Ranking nanobody variants against a deazaflavin-dependent nitroreductase family protein

The target is a deazaflavin-dependent nitroreductase family protein from Actinomycetes.

Target sequence: MVLSKRVARFNRVATNRVLGPLTKGLPGFGTIVHRGRKSGRTYRTPVNVFRAGDGFVVALTYGPQADWVRNVLAAGGCGIEMRGQVVETTRPRLVHDEKRTSMPAGVRQVLSVVGVTDFLFLDRVS

Starting nanobody, numbered sequentially along the chain: EVQLVESGGGVVQPGGSLRLSCAASGFTDDDYFMYWYRQAAGIERELIATISDDGDGVYVDSVKGRFTISRDNSENTMYLQMNSLRAEDTGLYYCARFHVRRYRLFYWGQGTLVTVSS

In silico complex, binder last:
């Protein structure tokens, strides 16, 4: 399948208009609580987060370049709020995986259509 | 057509230094982020550093204080200065470029081998 020029335009528009609602419509809804690496202020970013062993994996629906991802990497962790509870995490790992092996099958297919191939893995703070 | 070429890898003793380069060609977009990944034998590629288009570098904990990422936009080249090298830094080092406007694609180089041994 040839996806060069048409997919780039689609992904830009889809990122701004579709992926935002997609985050809320997919299972695993949660919120990353992170601190700005320059501002020091706390920010909250809605994400799709899933269990990965004893830790978590976040689908990077806004891309690996997103400021929240860079903040989490710089801080060495973040809070994840799910169902009103905040779990502290550490050891963030940015993984590029074109097969989306860490995702549930139905989620994997949706992420494939919109071109999400990057994931952030996080360990629980014990 | 588009190409990333890593260079500067080699054999070095513990405590030594190397400077890796990643030269980019064939790219036409104006909005991109650059990454250094490494892959040790039997392990998946892991991110070690990333740099934004305005030169803001971010590092994973295992390399903070020892590695410095930088870029020269006039030469379309990214660098990784590696100091105080350790045996666990041995691996194949890949540069990668992410283009938000070109279908959210990662472009990878071929890798350059770094061996830290006495």
């Amino acid at each position: 399948m040839v996806l060069s020029k048409r997919v780039a335009r689609f992904n830009r528009v889809a990122t701004n208009r579709v992926l935002g609602p997609l985050t809320k419509g997919l299972p695993g809804f949660g919120t990353i609580v992170h601190r700005g690496r320059k501002s020091g202020r706390t920010y909250r970013t809605p994400v799709n987060v899933f269990r990965a062993g004893d830790g978590f994996v976040v689908a990077l629906t806004y891309g690996p370049q997103a400021d929240w991802v860079r903040n989490v990497l710089a801080a060495g962790g973040c809070g994840i709020e799910m169902r009103g509870q905040v779990v502290e995490t550490t050891r963030p790992r940015l993984v590029h995986d074109e097969k989306r092996t860490s995702m549930p099958a139905g989620v994997r297919q949706v992420l494939s259509v919109v071109g999400v191939t990057d994931f952030l893995f996080l360990d629980r703070v014990s | 057509e588009v190409q990333l070429v890593e260079s500067g890898g080699g054999v070095v003793q513990p405590g030594g230094s190397l400077r890796l380069s990643c030269a980019a060609s064939g790219f036409t977009d104006d909005d991109y982020f650059m990454y250094w990944y490494r892959q040790a034998a039997g392990i998946e590629r892991e991110l070690i550093a990333t740099i934004s288009d305005d030169g803001d570098g971010v590092y994973v904990d295992s390399v903070k204080g020892r590695f410095t990422i930088s870029r020269d936009n006039s030469e379309n080249t990214m660098y990784l200065q590696m100091n105080s090298l350790r045996a666990e830094d041995t691996g194949l080092y890949y540069c990668a470029r992410f283009h938000v406007r070109r279908y959210r694609l990662f472009y990878w180089g071929q890798g350059t081998l770094v061996t830290v041994s006495s």

All structures and outcomes here come from computational predictions of the binding interface, not from measurement.

Round 1. Is predicted binding tighter or looser after mutating the binder's arginine 104 to isoleucine? Result: Much looser. In the parent sequence, this CDR3 arginine hydrogen-bonds to the backbone of target Thr61 and rests against target Tyr62. The variant cannot be placed reliably on the target, perhaps because an isoleucine side chain cannot donate that hydrogen bond.

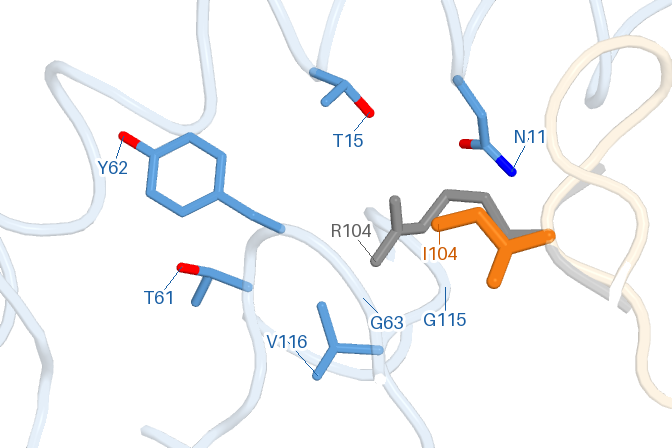
Arginine 104 (old side chain, gray) to isoleucine (new, orange), overlaid on the parent pose near target Thr61, Tyr62 and Gly63 (blue). Only one of the repeated predictions is pictured each time, with dashes for its possible hydrogen bonds; only those that persist from model to model count as bonds in the text.

Round 2. Is weaker binding predicted after mutating valine 58 to alanine in CDR2? Result: Yes, far weaker binding is predicted. Binder Val58 sits against Leu73 and Ala74 on a target helix. Alanine is probably too short to cover this hydrophobic patch, and no dependable binding orientation emerges.

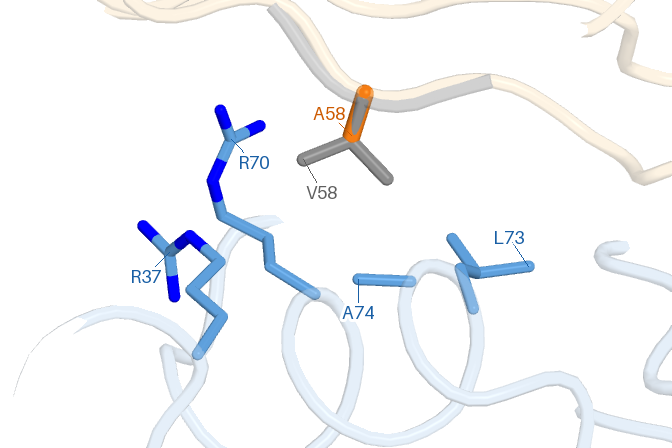
Valine 58 to alanine, overlaid on the parent pose near target Arg70, Leu73 and Ala74.

Round 3. Should I prioritize tyrosine 103 to tryptophan, in CDR3, when choosing binders to make? Result: No, predicted binding falls sharply. Binder Tyr103 only grazes target Ala8 and Asn11, yet with tryptophan the complex becomes uncertain. Such light contacts do not explain so large a loss.

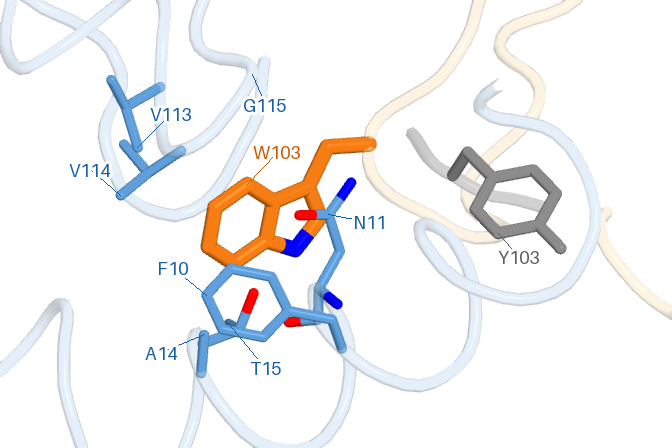
Tyrosine 103 to tryptophan, overlaid on the parent pose near target Phe10, Asn11 and Val114.

Round 4. Would mutating valine 58 to methionine give me a better binder? Result: No, a much worse one is predicted, with no reliable placement. Methionine is hydrophobic too, but longer and more flexible. Taken with the alanine result, this suggests that target Leu73 and Ala74 suit a compact, branched partner.

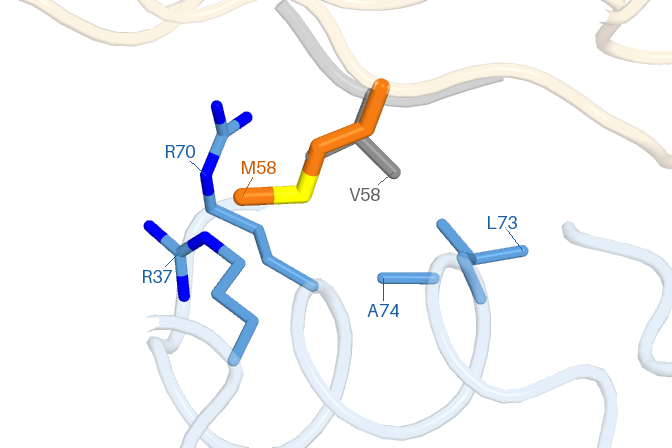
Valine 58 to methionine, overlaid on the parent pose near target Leu73 and Ala74.

Round 5. Tighter or looser predicted binding after mutating the binder's aspartate 56 to glutamine and arginine 104 to histidine? Result: Far looser. Asp56, in CDR2, forms salt bridges with target Arg37 and Arg70, plus a backbone hydrogen bond to the latter. Glutamine removes the charge, while histidine may not reach target Thr61. No clear pose remains, and either mutation could be responsible.

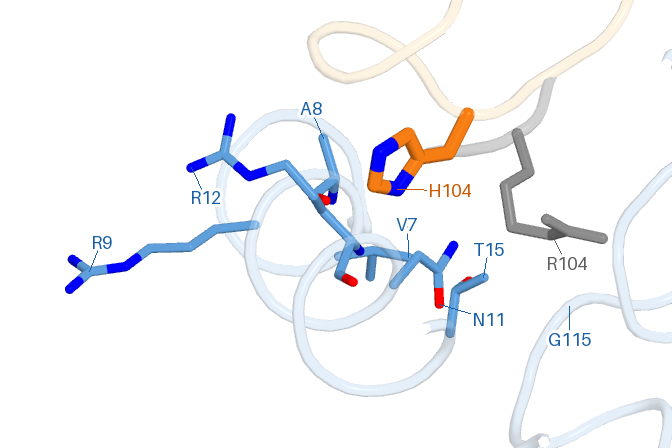
Arginine 104 to histidine, overlaid on the parent pose near target Ala8, Asn11 and Arg12.

Round 6. Is the binder expected to hold the target less well with tyrosine 35 to asparagine in CDR1? Result: Yes, predicted binding is much weaker. Binder Tyr35 just brushes target Pro64 and Gln65, but the variant finds no convincing fit. The ring may help support the binder's own loops, though its target contacts leave the cause open.

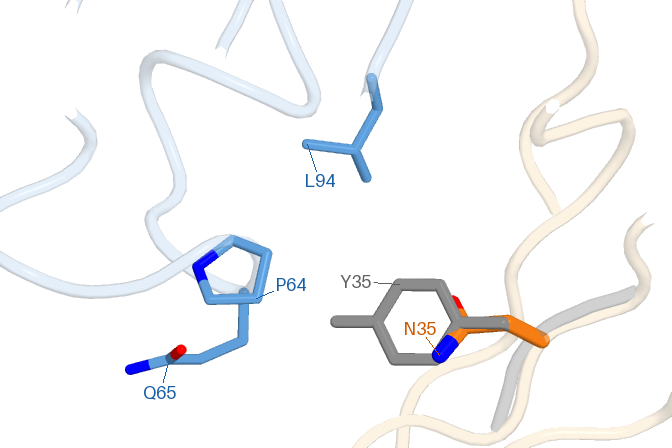
Tyrosine 35 to asparagine, overlaid on the parent pose near target Pro64, Gln65 and Leu94.

Round 7. Should I prioritize a binder combining aspartate 56 to asparagine with tyrosine 103 to leucine? Result: No, predicted binding drops steeply, and the pose becomes unreliable. Asparagine keeps aspartate's shape but not its charge attraction to target Arg37 and Arg70, while leucine removes a ring near target Ala8 and Asn11. The lost charge is a plausible cause, but this pair does not isolate it.

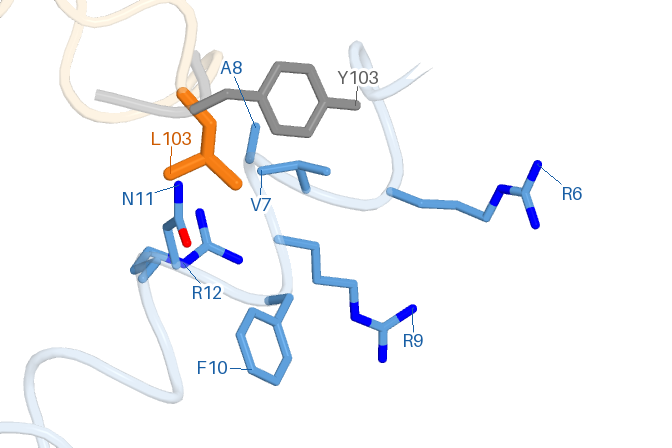
Tyrosine 103 to leucine, overlaid on the parent pose near target Ala8, Phe10 and Asn11.

Round 8. Would ordering valine 58 to serine with tyrosine 103 to proline give me a better binder? Result: No, a far worse one is expected, with no settled position on the target. Serine offers a small polar group to hydrophobic target Leu73 and Ala74, and proline constrains the CDR3 backbone. Either or both could do the damage.

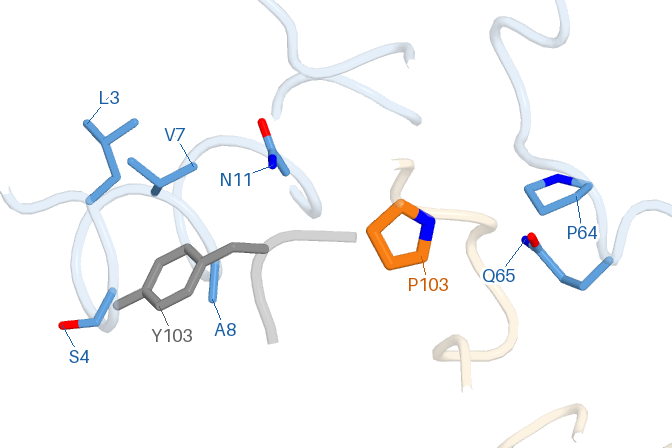
Tyrosine 103 to proline, overlaid on the parent pose near target Ala8, Asn11 and Pro64.

Round 9. Is modelled binding tighter or looser after arginine 102 to methionine in CDR3? Result: Much looser. Binder Arg102 makes only glancing contact with target Ala8, which does not explain why the uncharged variant lacks a trustworthy pose. The starting design is still the parent sequence.

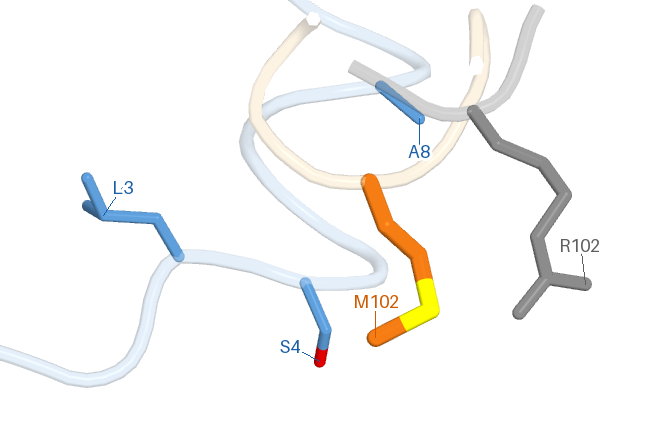
Arginine 102 to methionine, overlaid on the parent pose near target Leu3, Ser4 and Ala8.

Round 10. Is weaker binding predicted for phenylalanine 98 to isoleucine in CDR3? Result: No, far better binding is predicted, and this becomes the parent sequence. Binder Phe98 lies against target Pro64 and Gln65. With isoleucine the binder repositions, keeping the Gln65 contact here while its Val100 loses contact with that residue. Removing the bulky ring may let the binder seat better overall.

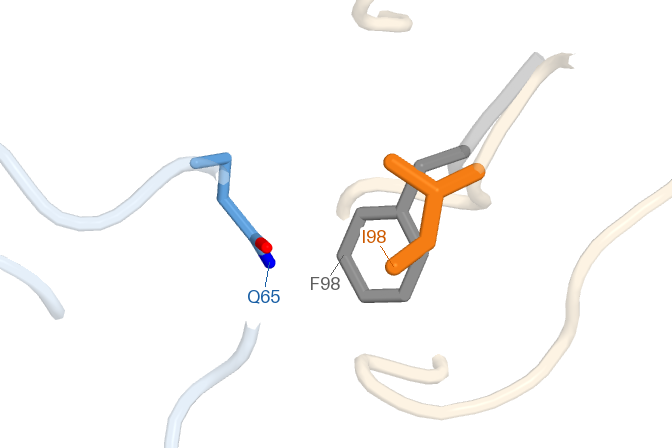
Phenylalanine 98 to isoleucine beside target Gln65, with the old binder overlaid on the new pose.

Round 11. Should I prioritize phenylalanine 106 to threonine in CDR3? Result: Yes, predicted binding rises, and the mutation is carried forward. Binder Phe106 presses on target Pro64 and Asp118, whereas threonine makes no lasting contact. No new interaction explains the gain, but a small polar residue may be easier to accommodate beside that aspartate.

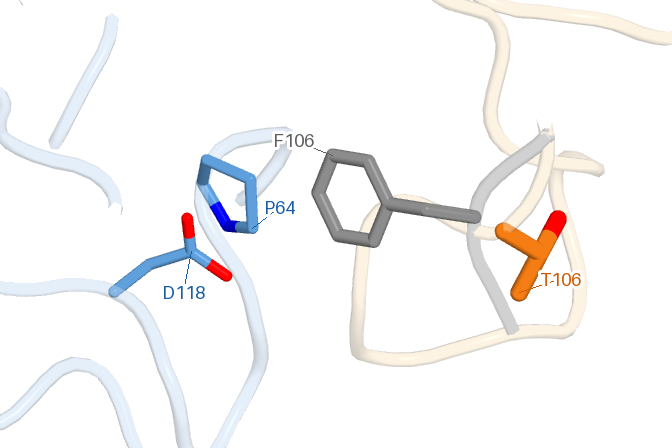
Phenylalanine 106 to threonine, with target Pro64 and Asp118.

Round 12. Would ordering tyrosine 35 to histidine with arginine 101 to threonine give me a better binder? Result: No, a much worse one is predicted, and its placement is uncertain. Binder Tyr35 lightly touches target Pro64 and Gln65, while binder Arg101 has no consistent partner. The loss echoes the earlier Tyr35 replacement, but the two mutations cannot be separated.

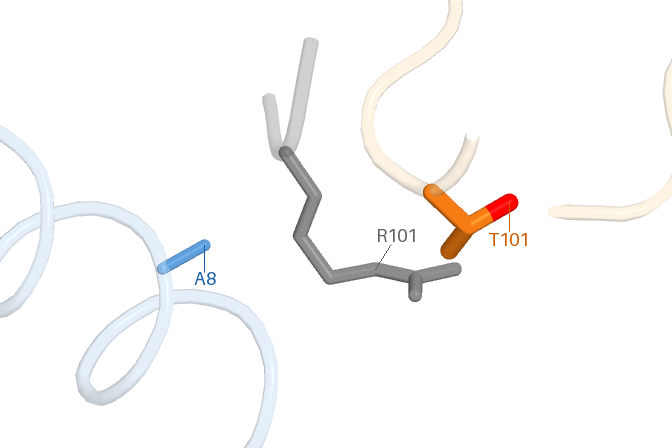
Arginine 101 to threonine, overlaid on the parent pose near target Ala8.

Round 13. Tighter or looser predicted binding after tyrosine 59 to phenylalanine in CDR2? Result: Looser, so the binder keeps Tyr59. Both rings only skim target Leu73. The hydroxyl appears to be useful, although the target contacts do not show why.

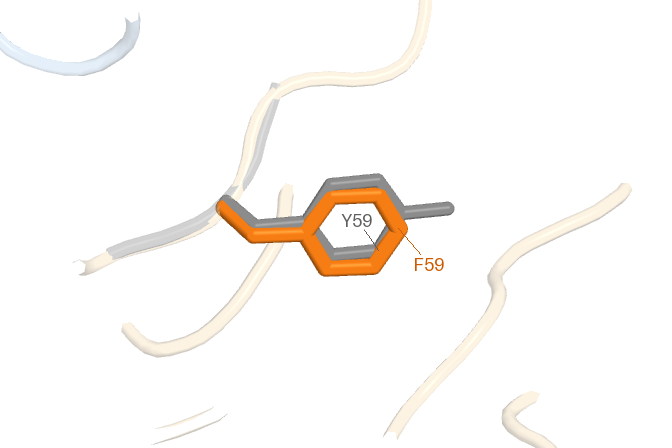
Tyrosine 59 to phenylalanine, with no target residue close enough to draw.

Round 14. Is the variant with aspartate 53 to tyrosine in CDR2 expected to bind less well than the parent sequence? Result: Yes, computed binding is far weaker. Neither residue holds a steady contact with the target, but the binder moves and its Ile98 parts from target Gln65. The harm seems indirect, perhaps through a change in the loop's shape or charge.

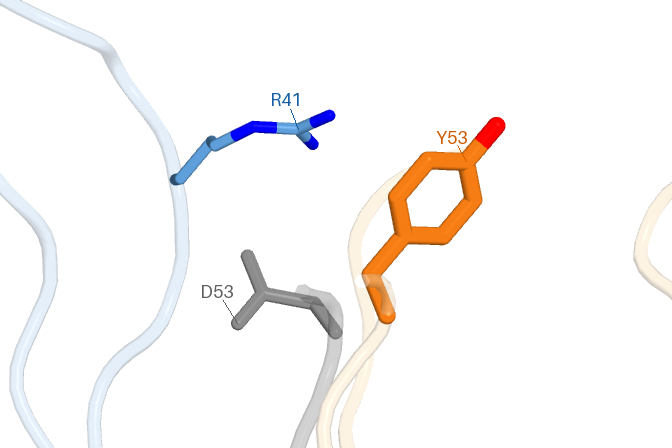
Aspartate 53 to tyrosine near target Arg41, with the old binder overlaid on the new pose.

Round 15. Should I prioritize phenylalanine 33 to aspartate in CDR1 together with glycine 57 to alanine in CDR2? Result: Yes, predicted binding improves, and both join the parent sequence. Binder Phe33 lies against target Gln65 and Arg70, whereas Asp33 hydrogen-bonds to that glutamine. Binder Ala57 adds a faint touch on target Arg70, and binder His99 gains a backbone hydrogen bond to target Gln65. Better polar pairing may explain the gain, but neither mutation can be credited alone.

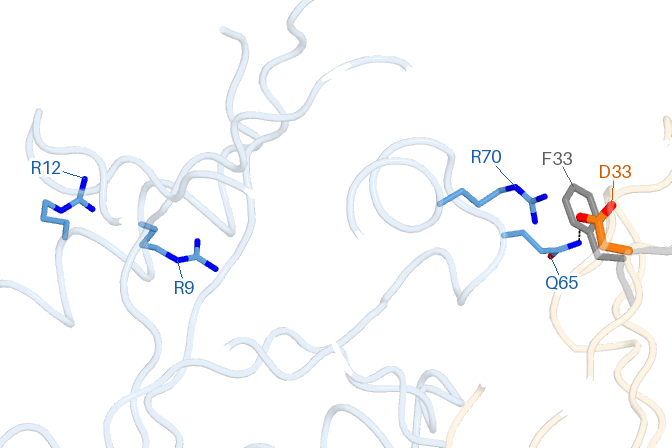
Phenylalanine 33 to aspartate, with target Arg9, Arg12, Gln65 and Arg70.

Round 16. Would mutating aspartate 56 to phenylalanine give me a better binder? Result: No, a far worse one is predicted. Binder Asp56 pairs with target Arg37 and Arg70 and also touches target Lys38, while phenylalanine merely leans on Arg37. The binder shifts, and its Glu44, Thr50 and His99 lose their contacts with target Val95, Arg70 and Gln65, respectively. The salt bridges probably anchor the wider interface.

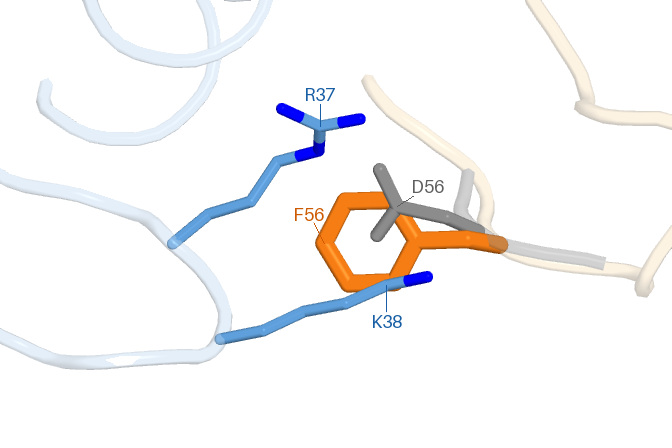
Aspartate 56 to phenylalanine near target Arg37 and Lys38, with the old binder overlaid on the new pose.

Round 17. Tighter or looser modelled binding after isoleucine 98 to glutamine in CDR3? Result: Neither, really; predicted binding is comparable, and Ile98 stays. Both residues contact target Pro64 and Gln65, and glutamine adds a hydrogen bond to the latter. Binder Arg104 gains hydrogen bonds to the backbones of target Thr61 and Gly115, and binder Lys64 settles against target Ala74, but binder Tyr103 leaves target Gly63. Extra contacts need not bring a net benefit.

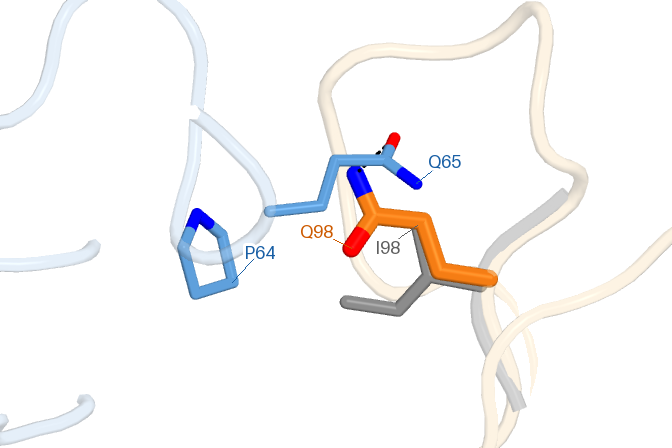
Isoleucine 98 to glutamine near target Pro64 and Gln65, with the old binder overlaid on the new pose.

Round 18. Is weaker binding predicted for aspartate 56 to tyrosine in CDR2? Result: Yes, modelled binding is much weaker, with no dependable pose, so the parent sequence stands. Tyrosine is bulky and neutral, and its hydroxyl apparently cannot replace a carboxylate among target Arg37, Lys38 and Arg70.

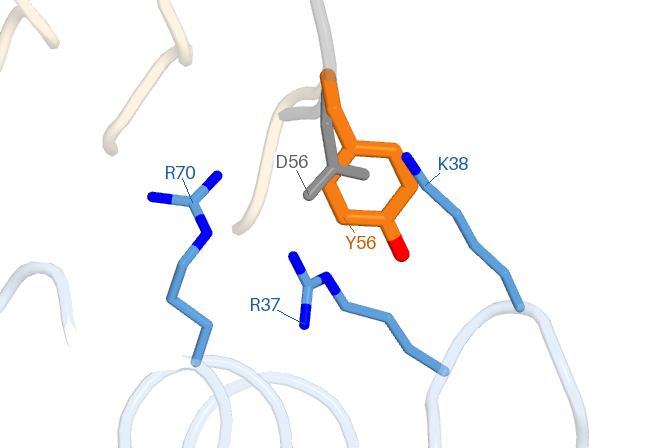
Aspartate 56 to tyrosine, overlaid on the parent pose near target Arg37, Lys38 and Arg70.

The best design overall combines phenylalanine 33 to aspartate, glycine 57 to alanine, phenylalanine 98 to isoleucine and phenylalanine 106 to threonine. Its interface is confidently modelled, and its predicted binding ranks far above that of the start.

Final sequence: EVQLVESGGGVVQPGGSLRLSCAASGFTDDDYDMYWYRQAAGIERELIATISDDGDAVYVDSVKGRFTISRDNSENTMYLQMNSLRAEDTGLYYCARIHVRRYRLTYWGQGTLVTVSS

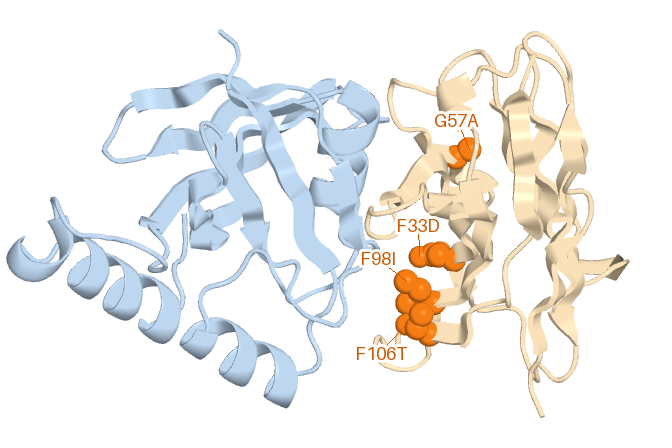
The final complex, with the target pale blue, the binder pale orange and the side chains that differ from the start as orange spheres.

What does this target want from a binder? The predictions favor aspartate at binder position 56, facing target Arg37 and Arg70, and a compact, branched valine at 58, against target Leu73 and Ala74. Along the target loop from Tyr62 to Gln65, they favor keeping binder Tyr35 and Tyr103, with isoleucine or glutamine at 98. Binder Asp33, assessed only together with Ala57, supplies a hydrogen bond to that loop. In the final model, the binder's framework residues Tyr37, Glu44 to Leu47 and Trp108 also line the target from Leu94 to Asp97, though none of them is varied here.

The predictions disfavor a neutral residue at binder position 56, a smaller or longer side chain at 58, and phenylalanine at 98 or at 106, where the small, polar threonine does better. They also favor leaving binder Asp53, Tyr59, Arg102 and Arg104 alone: none is prominent in the final interface, yet every replacement tried weakens predicted binding.